The binder covers a patch of loops on a levansucrase from Micromonosporaceae. One stretch of this surface presents an arginine and an asparagine beside small and hydrophobic residues, while another displays a threonine, a leucine, a tryptophan and a tyrosine. The structures and outcomes described here are all computed, so they reflect a model's assessment of the interface and not an experiment.

Target sequence: MISVDAYLDVVRQRLVADGCAVTEESVGSTSAVVGYRAQTRALTRMHIFTVAAPADRVDEAVLREFVDAVVNLGLARKGQWRGMQSGVIVLPVLVTTTAEAGATALTQKAYRLNLAGFAALAQPAVVDVTAGRVWTFRGTRLWGYAYNSLIKKKYATYLPEPSTALN

Starting binder sequence: NRAAERAVDRYYEGLLDEAEEYFQRRYRAIKKRPSKDTKRRIARLAAAMDRYMALLFRMQYREKRRVRQ

The predicted pose of the binder on its target:
């Protein structure tokens, strides 16, 4: 069984391998792995922030609070860009030993930000290393439809099954 | 003027909820009757949703700036 910290190290390595700039930063009340990469998709320069952090227990409230913190990080970084022609995608990930049903259910629907005047996409994920489960959204987003395959590919690349992450 | 900004946010949150429900109903109707054009119809629906949601966000932003003054 892989530990939360060992799993986060695997995520860091995969972010580096995918060409992300990777840092360790405080996000909310926790230290997080922050991977950043820009890519052009649908004629828009997308700034993609993948932010992975440990958590002891993850319920819906904990996940929503973490999403908000990651969105704030992404928007603060994007604030140096001109206009509305660029976009922000944030991929908040909590790695835990205890994922509650409210949190996993939240990962299984297209996430909508309550964000005034600015279109950013957030899609949270939860990894439960004890249960050996990776909870990502694999359905269809209508809001941000052009980014379904991008988000799915990123999560498939960064979040291996915990049982195989050890070699 | 935080109270006025929160009131604007509540108003637009309601509009965003209604828009999402409308587009989700249209999506489910397309999925219920699949055809050779299903992918094209979904893409057109999603493009319409993107335009409408973007408009609502811009209006929300402008109104929040107005009441902040």
């Amino acid at each position: 069984m892989i530990s939360v910290d060992a799993y986060l190290d695997v995520v860091r390595q995969r972010l580096v391998a995918d060409g992300c700039a990777v840092t360790e930063e405080s996000v909310g009340s926790t230290s997080a792995v922050v991977g950043y990469r820009a890519q052009t998709r649908a004629l828009t320069r997308m700034h993609i922030f993948t932010v992975a952090a440990p958590a002891d227990r993850v319920d819906e409230a904990v996940l929503r609070e973490f999403v908000d913190a990651v969105v704030n990080l992404g928007l603060a970084r994007k604030g140096q860009w001109r206009g509305m022609q660029s976009g922000v995608i944030v991929l908040p990930v909590l790695v835990t030993t205890t994922a509650e049903a409210g949190a996993t259910a939240l990962t299984q629907k297209a996430y909508r930000l309550n964000l005034a005047g600015f279109a950013a996409l957030a899609q949270p994920a939860v990894v439960d290393v004890t249960a050996g489960r990776v909870w990502t959204f694999r359905g269809t987003r209508l809001w941000g439809y052009a980014y379904n395959s991008l988000i799915k590919k990123k999560y498939a690349t960064y979040l291996p099954e915990p049982s195989t992450a050890l070699n | 003027n935080r109270a006025a900004e929160r009131a604007v946010d509540r108003y637009y949150e309601g509009l965003l909820d209604e828009a999402e429900e409308y587009f989700q109903r249209r999506y489910r109707a397309i999925k219920k009757r699949p055809s050779k054009d299903t992918k094209r119809r979904i893409a057109r629906l999603a493009a319409a949703m993107d335009r409408y949601m973007a408009l609502l966000f811009r209006m929300q932003y402008r109104e929040k700036r107005r009441v902040r003054q």

The binder has 69 residues, so any residue numbered above that is the target's. From the binder's first helix, D17 and E20 form salt bridges with target R112, E13 rests against N114, and Y27 lies on T140 and L142. From its second helix, I42 and A46 meet Y145, while M49, D50, M53 and F57 gather around W143, with Q60 and Y61 reaching A116 and G117. Each candidate is compared with the parent sequence, the best design up to that point.

The first candidate carries D50T, in the second helix, and is predicted to weaken binding. The binder's aspartate lies against target W143 and hydrogen-bonds to the backbone of G144. Threonine keeps the tryptophan contact but not the hydrogen bond, which is the likely cost in this setting.

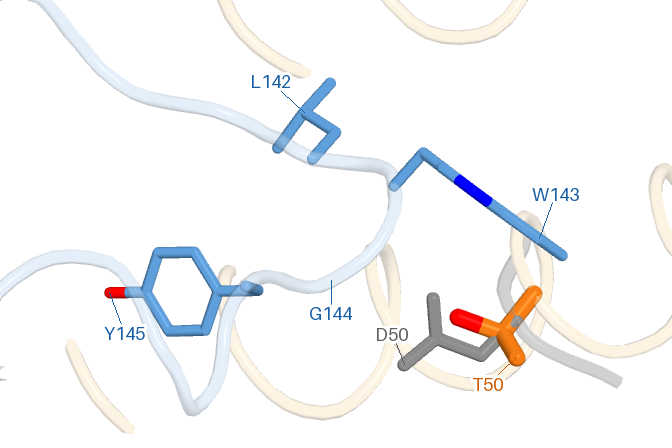
D50T beside target L142, W143, G144 and Y145, with the old side chain in gray, the new one in orange and target residues in blue. Only one of the repeated predictions is pictured each time, with dashes for its possible hydrogen bonds; the text counts only contacts that most of the models share.

With E13H and Q60T together, the modelled interface deteriorates. Histidine still rests on target N114, but the shorter threonine has no consistent partner where glutamine reached A116. Elsewhere, binder Q24 picks up L142 and D50 slips off W143. The loss cannot be assigned to either replacement alone.

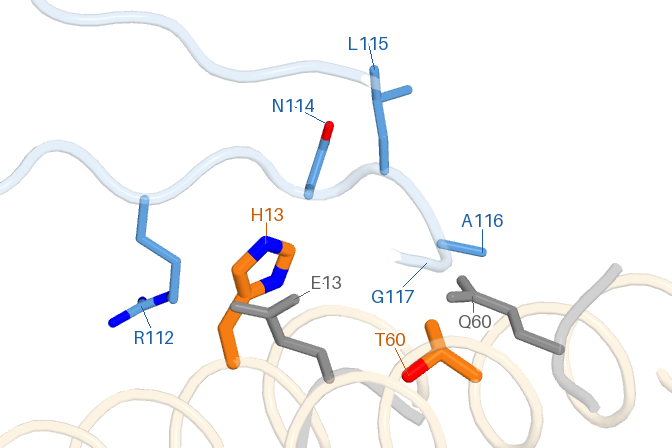
E13H and Q60T, shown with target R112, N114, L115, A116 and G117.

Y27A, in the first helix, is predicted to be strongly deleterious. The tyrosine ring covers target T140 and L142, and with only a methyl group in its place the model cannot position the binder reliably. This suggests that the large side chain anchors its end of the interface.

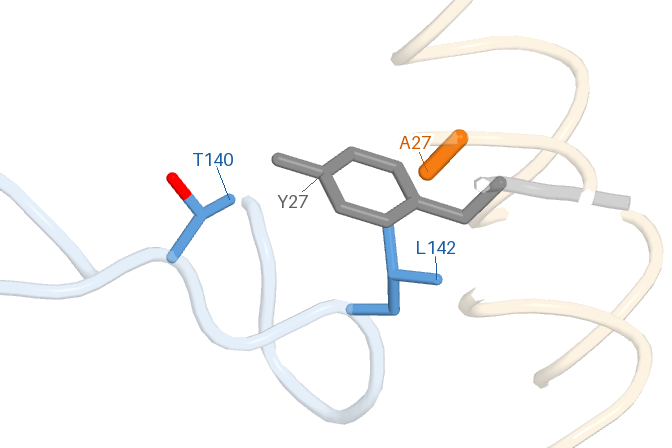
Y27A near target T140 and L142.

At the same position, Y27F is predicted to weaken binding. Phenylalanine preserves the packing on target T140 and L142, yet binder D50 loses its hold on both W143 and the G144 backbone. The ring apparently does much of the work, and the hydroxyl may help set how the binder sits, although it has no hydrogen bond to the target in this parent.

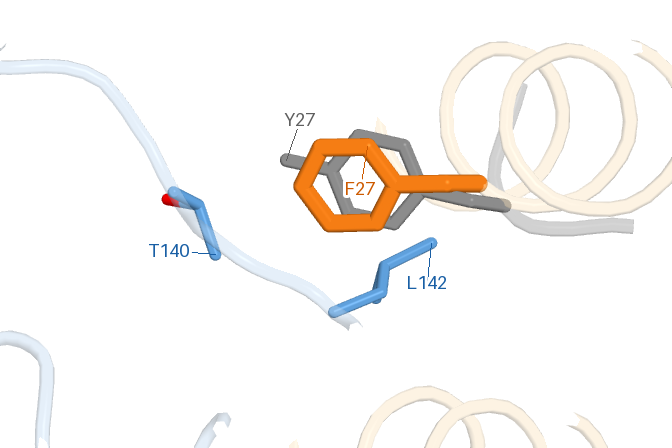
Y27F alongside target T140 and L142.

When D50F is combined with M53A, the modelled interface deteriorates sharply. Both original side chains lie against target W143, and the candidate has no dependable binding pose. A bulky ring at 50 could crowd the tryptophan and alanine at 53 could leave it uncovered, but these effects cannot be separated.

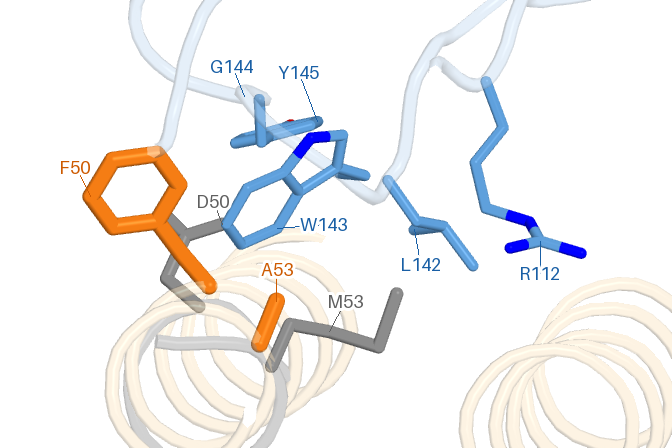
D50F and M53A, overlaid on the earlier design's pose, with target R112, L142, W143, G144 and Y145.

The pair E13D and A46V is predicted to strengthen binding. The shorter acid at 13 trades packing on target N114 for a salt bridge with R112, while valine offers Y145 more hydrophobic surface than alanine does. Binder L16 and E20 now pack against R112, and Q24 hydrogen-bonds to the T140 backbone, although D50 gives up its bond to G144. Either replacement could be responsible, and both enter the parent sequence.

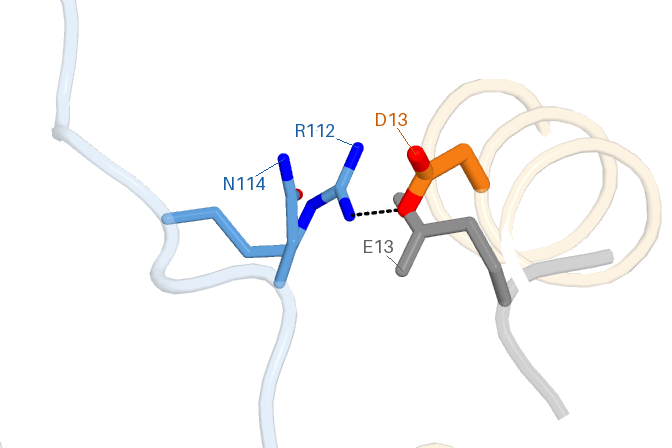
E13D with target R112 and N114.

Q24M, in the first helix, is predicted to be neutral. Methionine retains glutamine's contact with target L142 but cannot reproduce its hydrogen bond to the T140 backbone. Binder Y27 gains a contact with Y145, which may offset that loss. The parent sequence keeps its glutamine.

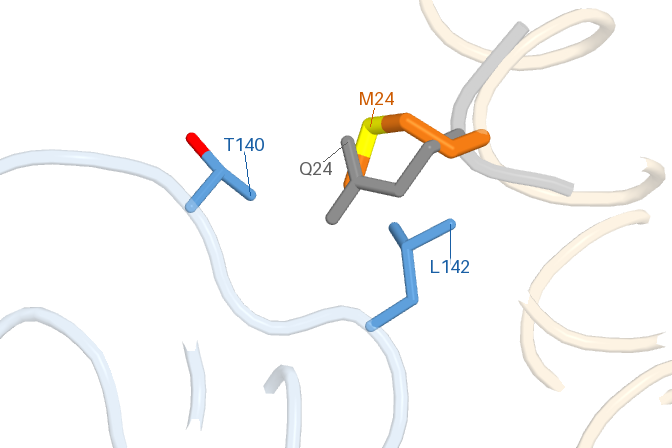
Q24M next to target T140 and L142.

A candidate with L16V and V46M is predicted to weaken binding greatly. In the parent, the binder's leucine leans on target R112 and its valine on Y145, whereas here no convincing pose emerges. Shortening the first side chain may remove support from the arginine, and lengthening the second may crowd the tyrosine, but neither is tested alone.

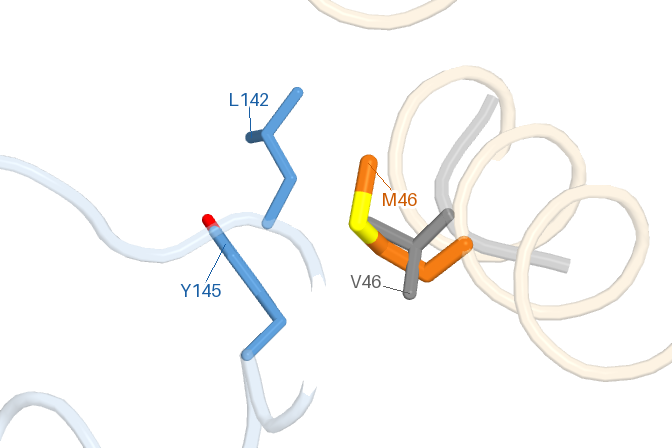
V46M close to target L142 and Y145.

With L16Y, the modelled interface deteriorates. Tyrosine lies against target R112 as leucine does, but binder E20 no longer packs on that arginine. Aromatic rings often pair well with arginine, so the difficulty here may be fitting a larger group among the acids already surrounding it.

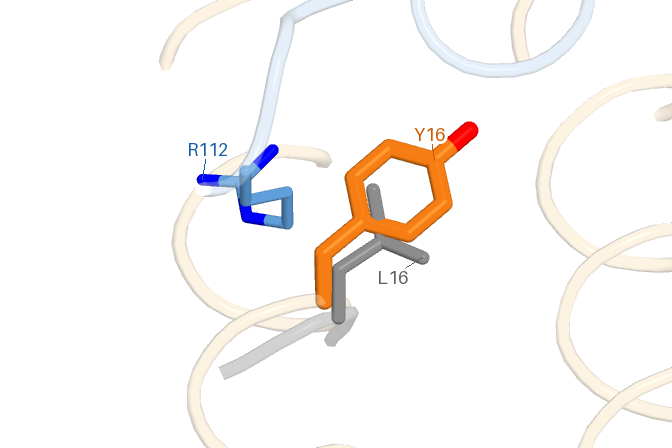
L16Y beside target R112.

Together, L16T and Y27S are predicted to be highly deleterious. Small polar side chains take over from those that cover target R112 and the T140 and L142 pair, and the binder's placement becomes uncertain. Given the result with Y27A, losing the ring may be enough to explain this, so little can be concluded about threonine at 16.

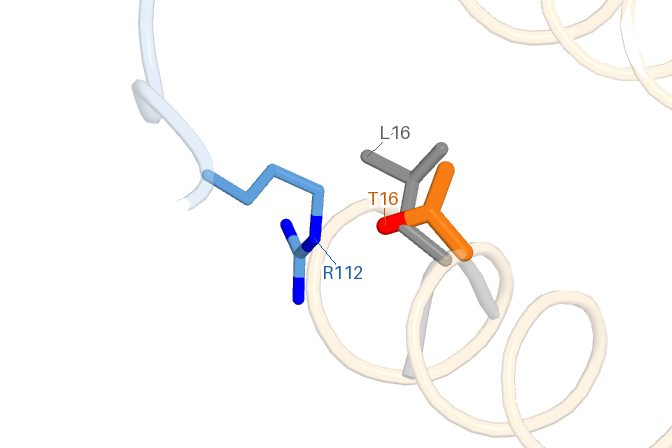
L16T, superimposed on the earlier design's pose, with target R112.

D9L with D50L is predicted to weaken binding. Binder D9, in the first helix, only grazes target N114, and leucine there finds no lasting contact. Leucine at 50 still meets W143, while binder E20 loses its packing on R112. The extra hydrophobic surface brings no new partner, though which replacement does the harm is unclear.

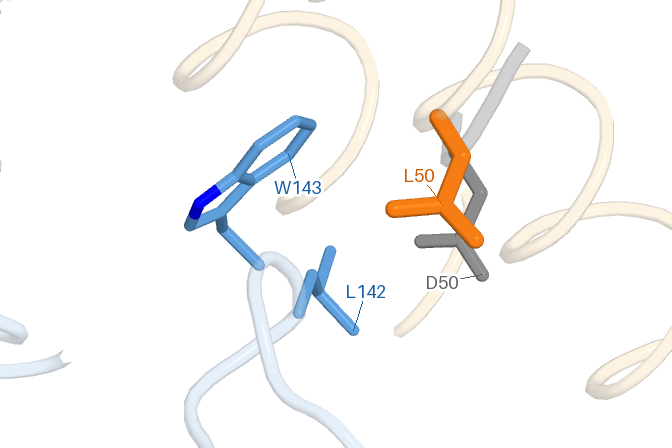
D50L with target L142 and W143.

For D9E and E20R, the modelled interface deteriorates severely, leaving no trustworthy pose. The change at 9 is conservative and involves only a marginal contact with target N114. The change at 20 turns a salt-bridge partner of R112 into a like charge, so repulsion is a plausible explanation, although the pair does not isolate it.

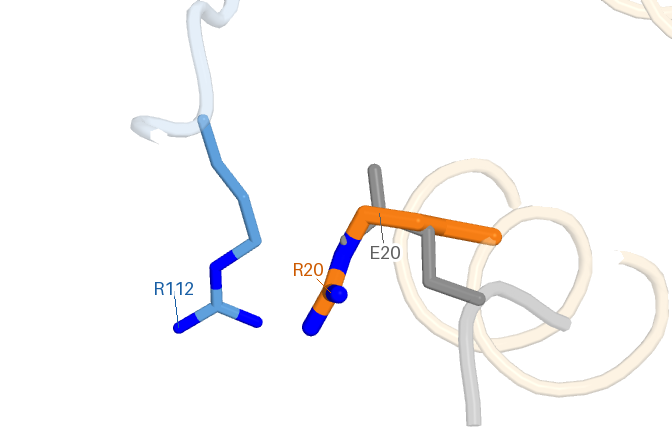
E20R near target R112.

Q24K is predicted to be deleterious. Lysine's aliphatic stem still touches target L142, but the hydrogen bond to the T140 backbone disappears. Methionine loses that bond without a net penalty, so the difference may lie in bringing a charge beside the leucine, or in the absence of a compensating contact.

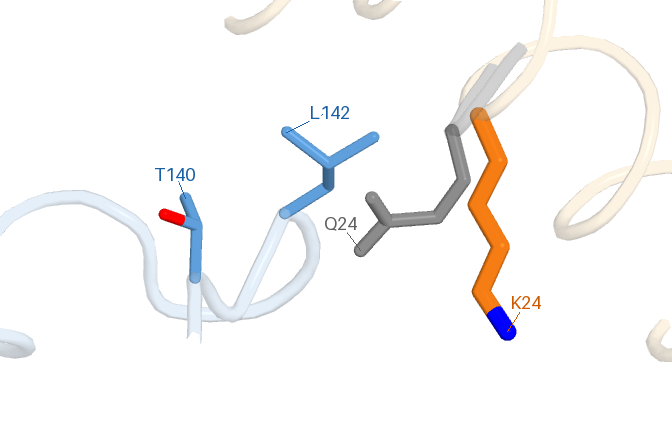
Q24K alongside target T140 and L142.

With M49Y, in the second helix, the modelled interface improves. Tyrosine contacts the same target residues as methionine, L142 and W143, and its broad, rigid ring probably fits them better. Binder Y27 also gains Y145. The improvement comes even though E20 loses its packing and salt bridge with R112, so that pairing appears dispensable here. Y49 joins the parent sequence.

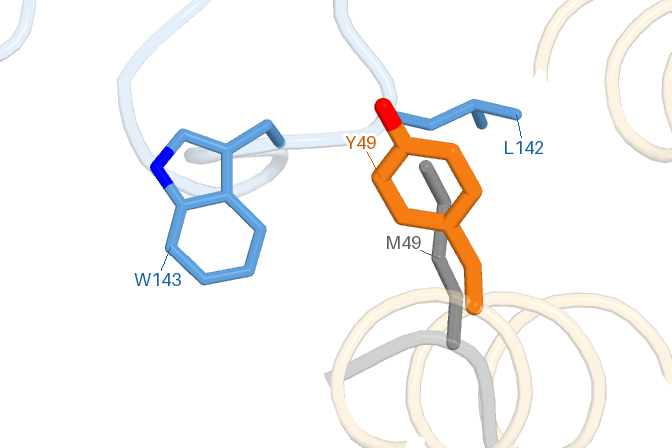
M49Y against target L142 and W143.

Combining L16V with D50A is predicted to weaken binding. Valine only skims target R112, where leucine packs properly. D50 has just a faint contact with L142 and W143 in this parent, and alanine merely brushes W143. Binder M53 and F57 also come away from the tryptophan, suggesting that one or both smaller side chains loosen the wider fit.

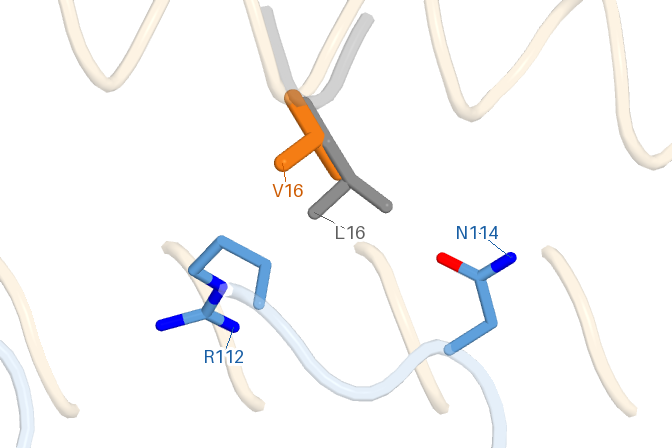
L16V with target R112 and N114.

Q24L is predicted to be deleterious. Leucine keeps the contact with target L142 and forfeits the hydrogen bond to the T140 backbone. Binder Y27 gains a hydrogen bond to Y145, but F57 leaves W143. Taken with methionine and lysine, this suggests that touching L142 is not the whole job, and that a branched side chain may suit the site less well than a flexible, uncharged one.

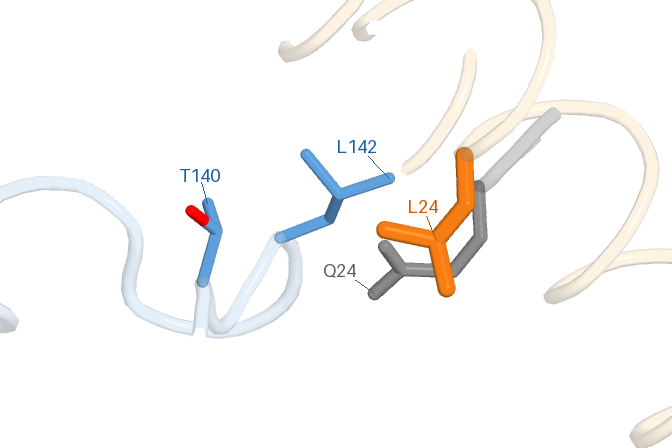
Q24L next to target T140 and L142.

D50T, now made on the parent carrying D13, V46 and Y49, is predicted to strengthen binding. Here the aspartate has already lost its bond to target G144 and hardly engages L142 or W143, whereas threonine packs against W143. The replacement that was unfavorable at the start probably helps now because there is no hydrogen bond left to sacrifice. It is carried forward.

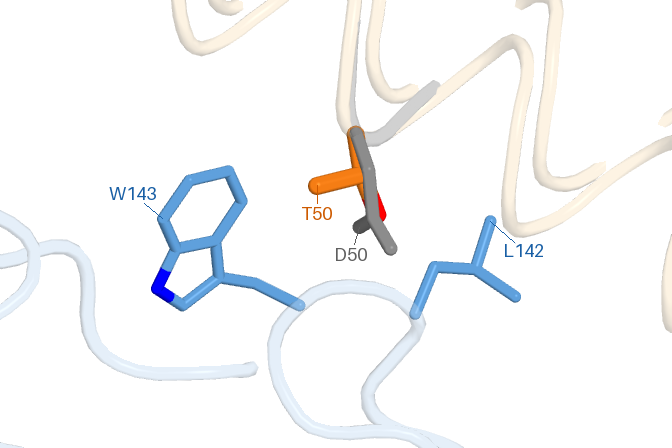
D50T beside target L142 and W143.

That candidate is the best of the run. It differs from the start by E13D, A46V, M49Y and D50T, and its modelled interface is much improved and confidently placed.

Final binder sequence: NRAAERAVDRYYDGLLDEAEEYFQRRYRAIKKRPSKDTKRRIARLVAAYTRYMALLFRMQYREKRRVRQ

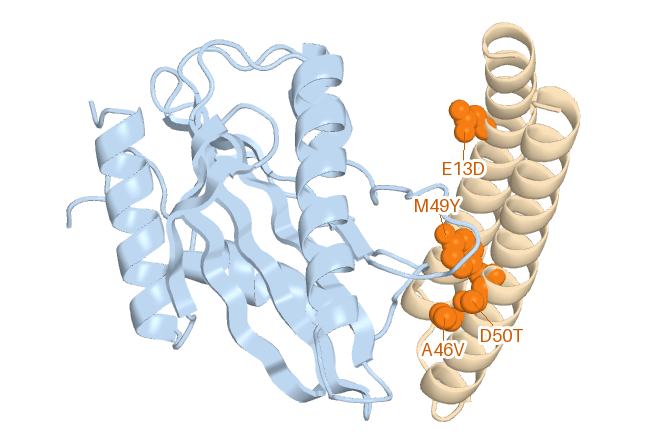
The whole final complex, with the target in pale blue, the binder in pale orange and the side chains that differ from the start as orange spheres.

For this target, the predictions favor close hydrophobic and aromatic packing across the loop from T140 to Y145. Binder position 27 does best as tyrosine, which in the final model covers T140, L142 and Y145 and hydrogen-bonds to Y145. Tyrosine at 49 lies on L142 and W143, with T50, M53 and F57 completing the tryptophan's surroundings, while I42 and V46 supply aliphatic contacts to Y145. At 24, glutamine combines packing on L142 with a hydrogen bond to the T140 backbone, and methionine is tolerated. Position 50 depends on context, with aspartate favored while it can reach the G144 backbone and threonine once that bond is gone.

At the other end, the models favor acids at binder positions 13 and 17 to pair with target R112, and leucine at 16 to pack against it. F57 also reaches that arginine, while A54 and Y61 meet F118 and A116. The predictions argue against removing the ring at 27, placing lysine or leucine at 24, or enlarging 16 to tyrosine. Less certainly, since these changes come in pairs, they also discourage shrinking 16 or 53, putting methionine at 46 or a bulky side chain at 50, and facing R112 with a positive charge.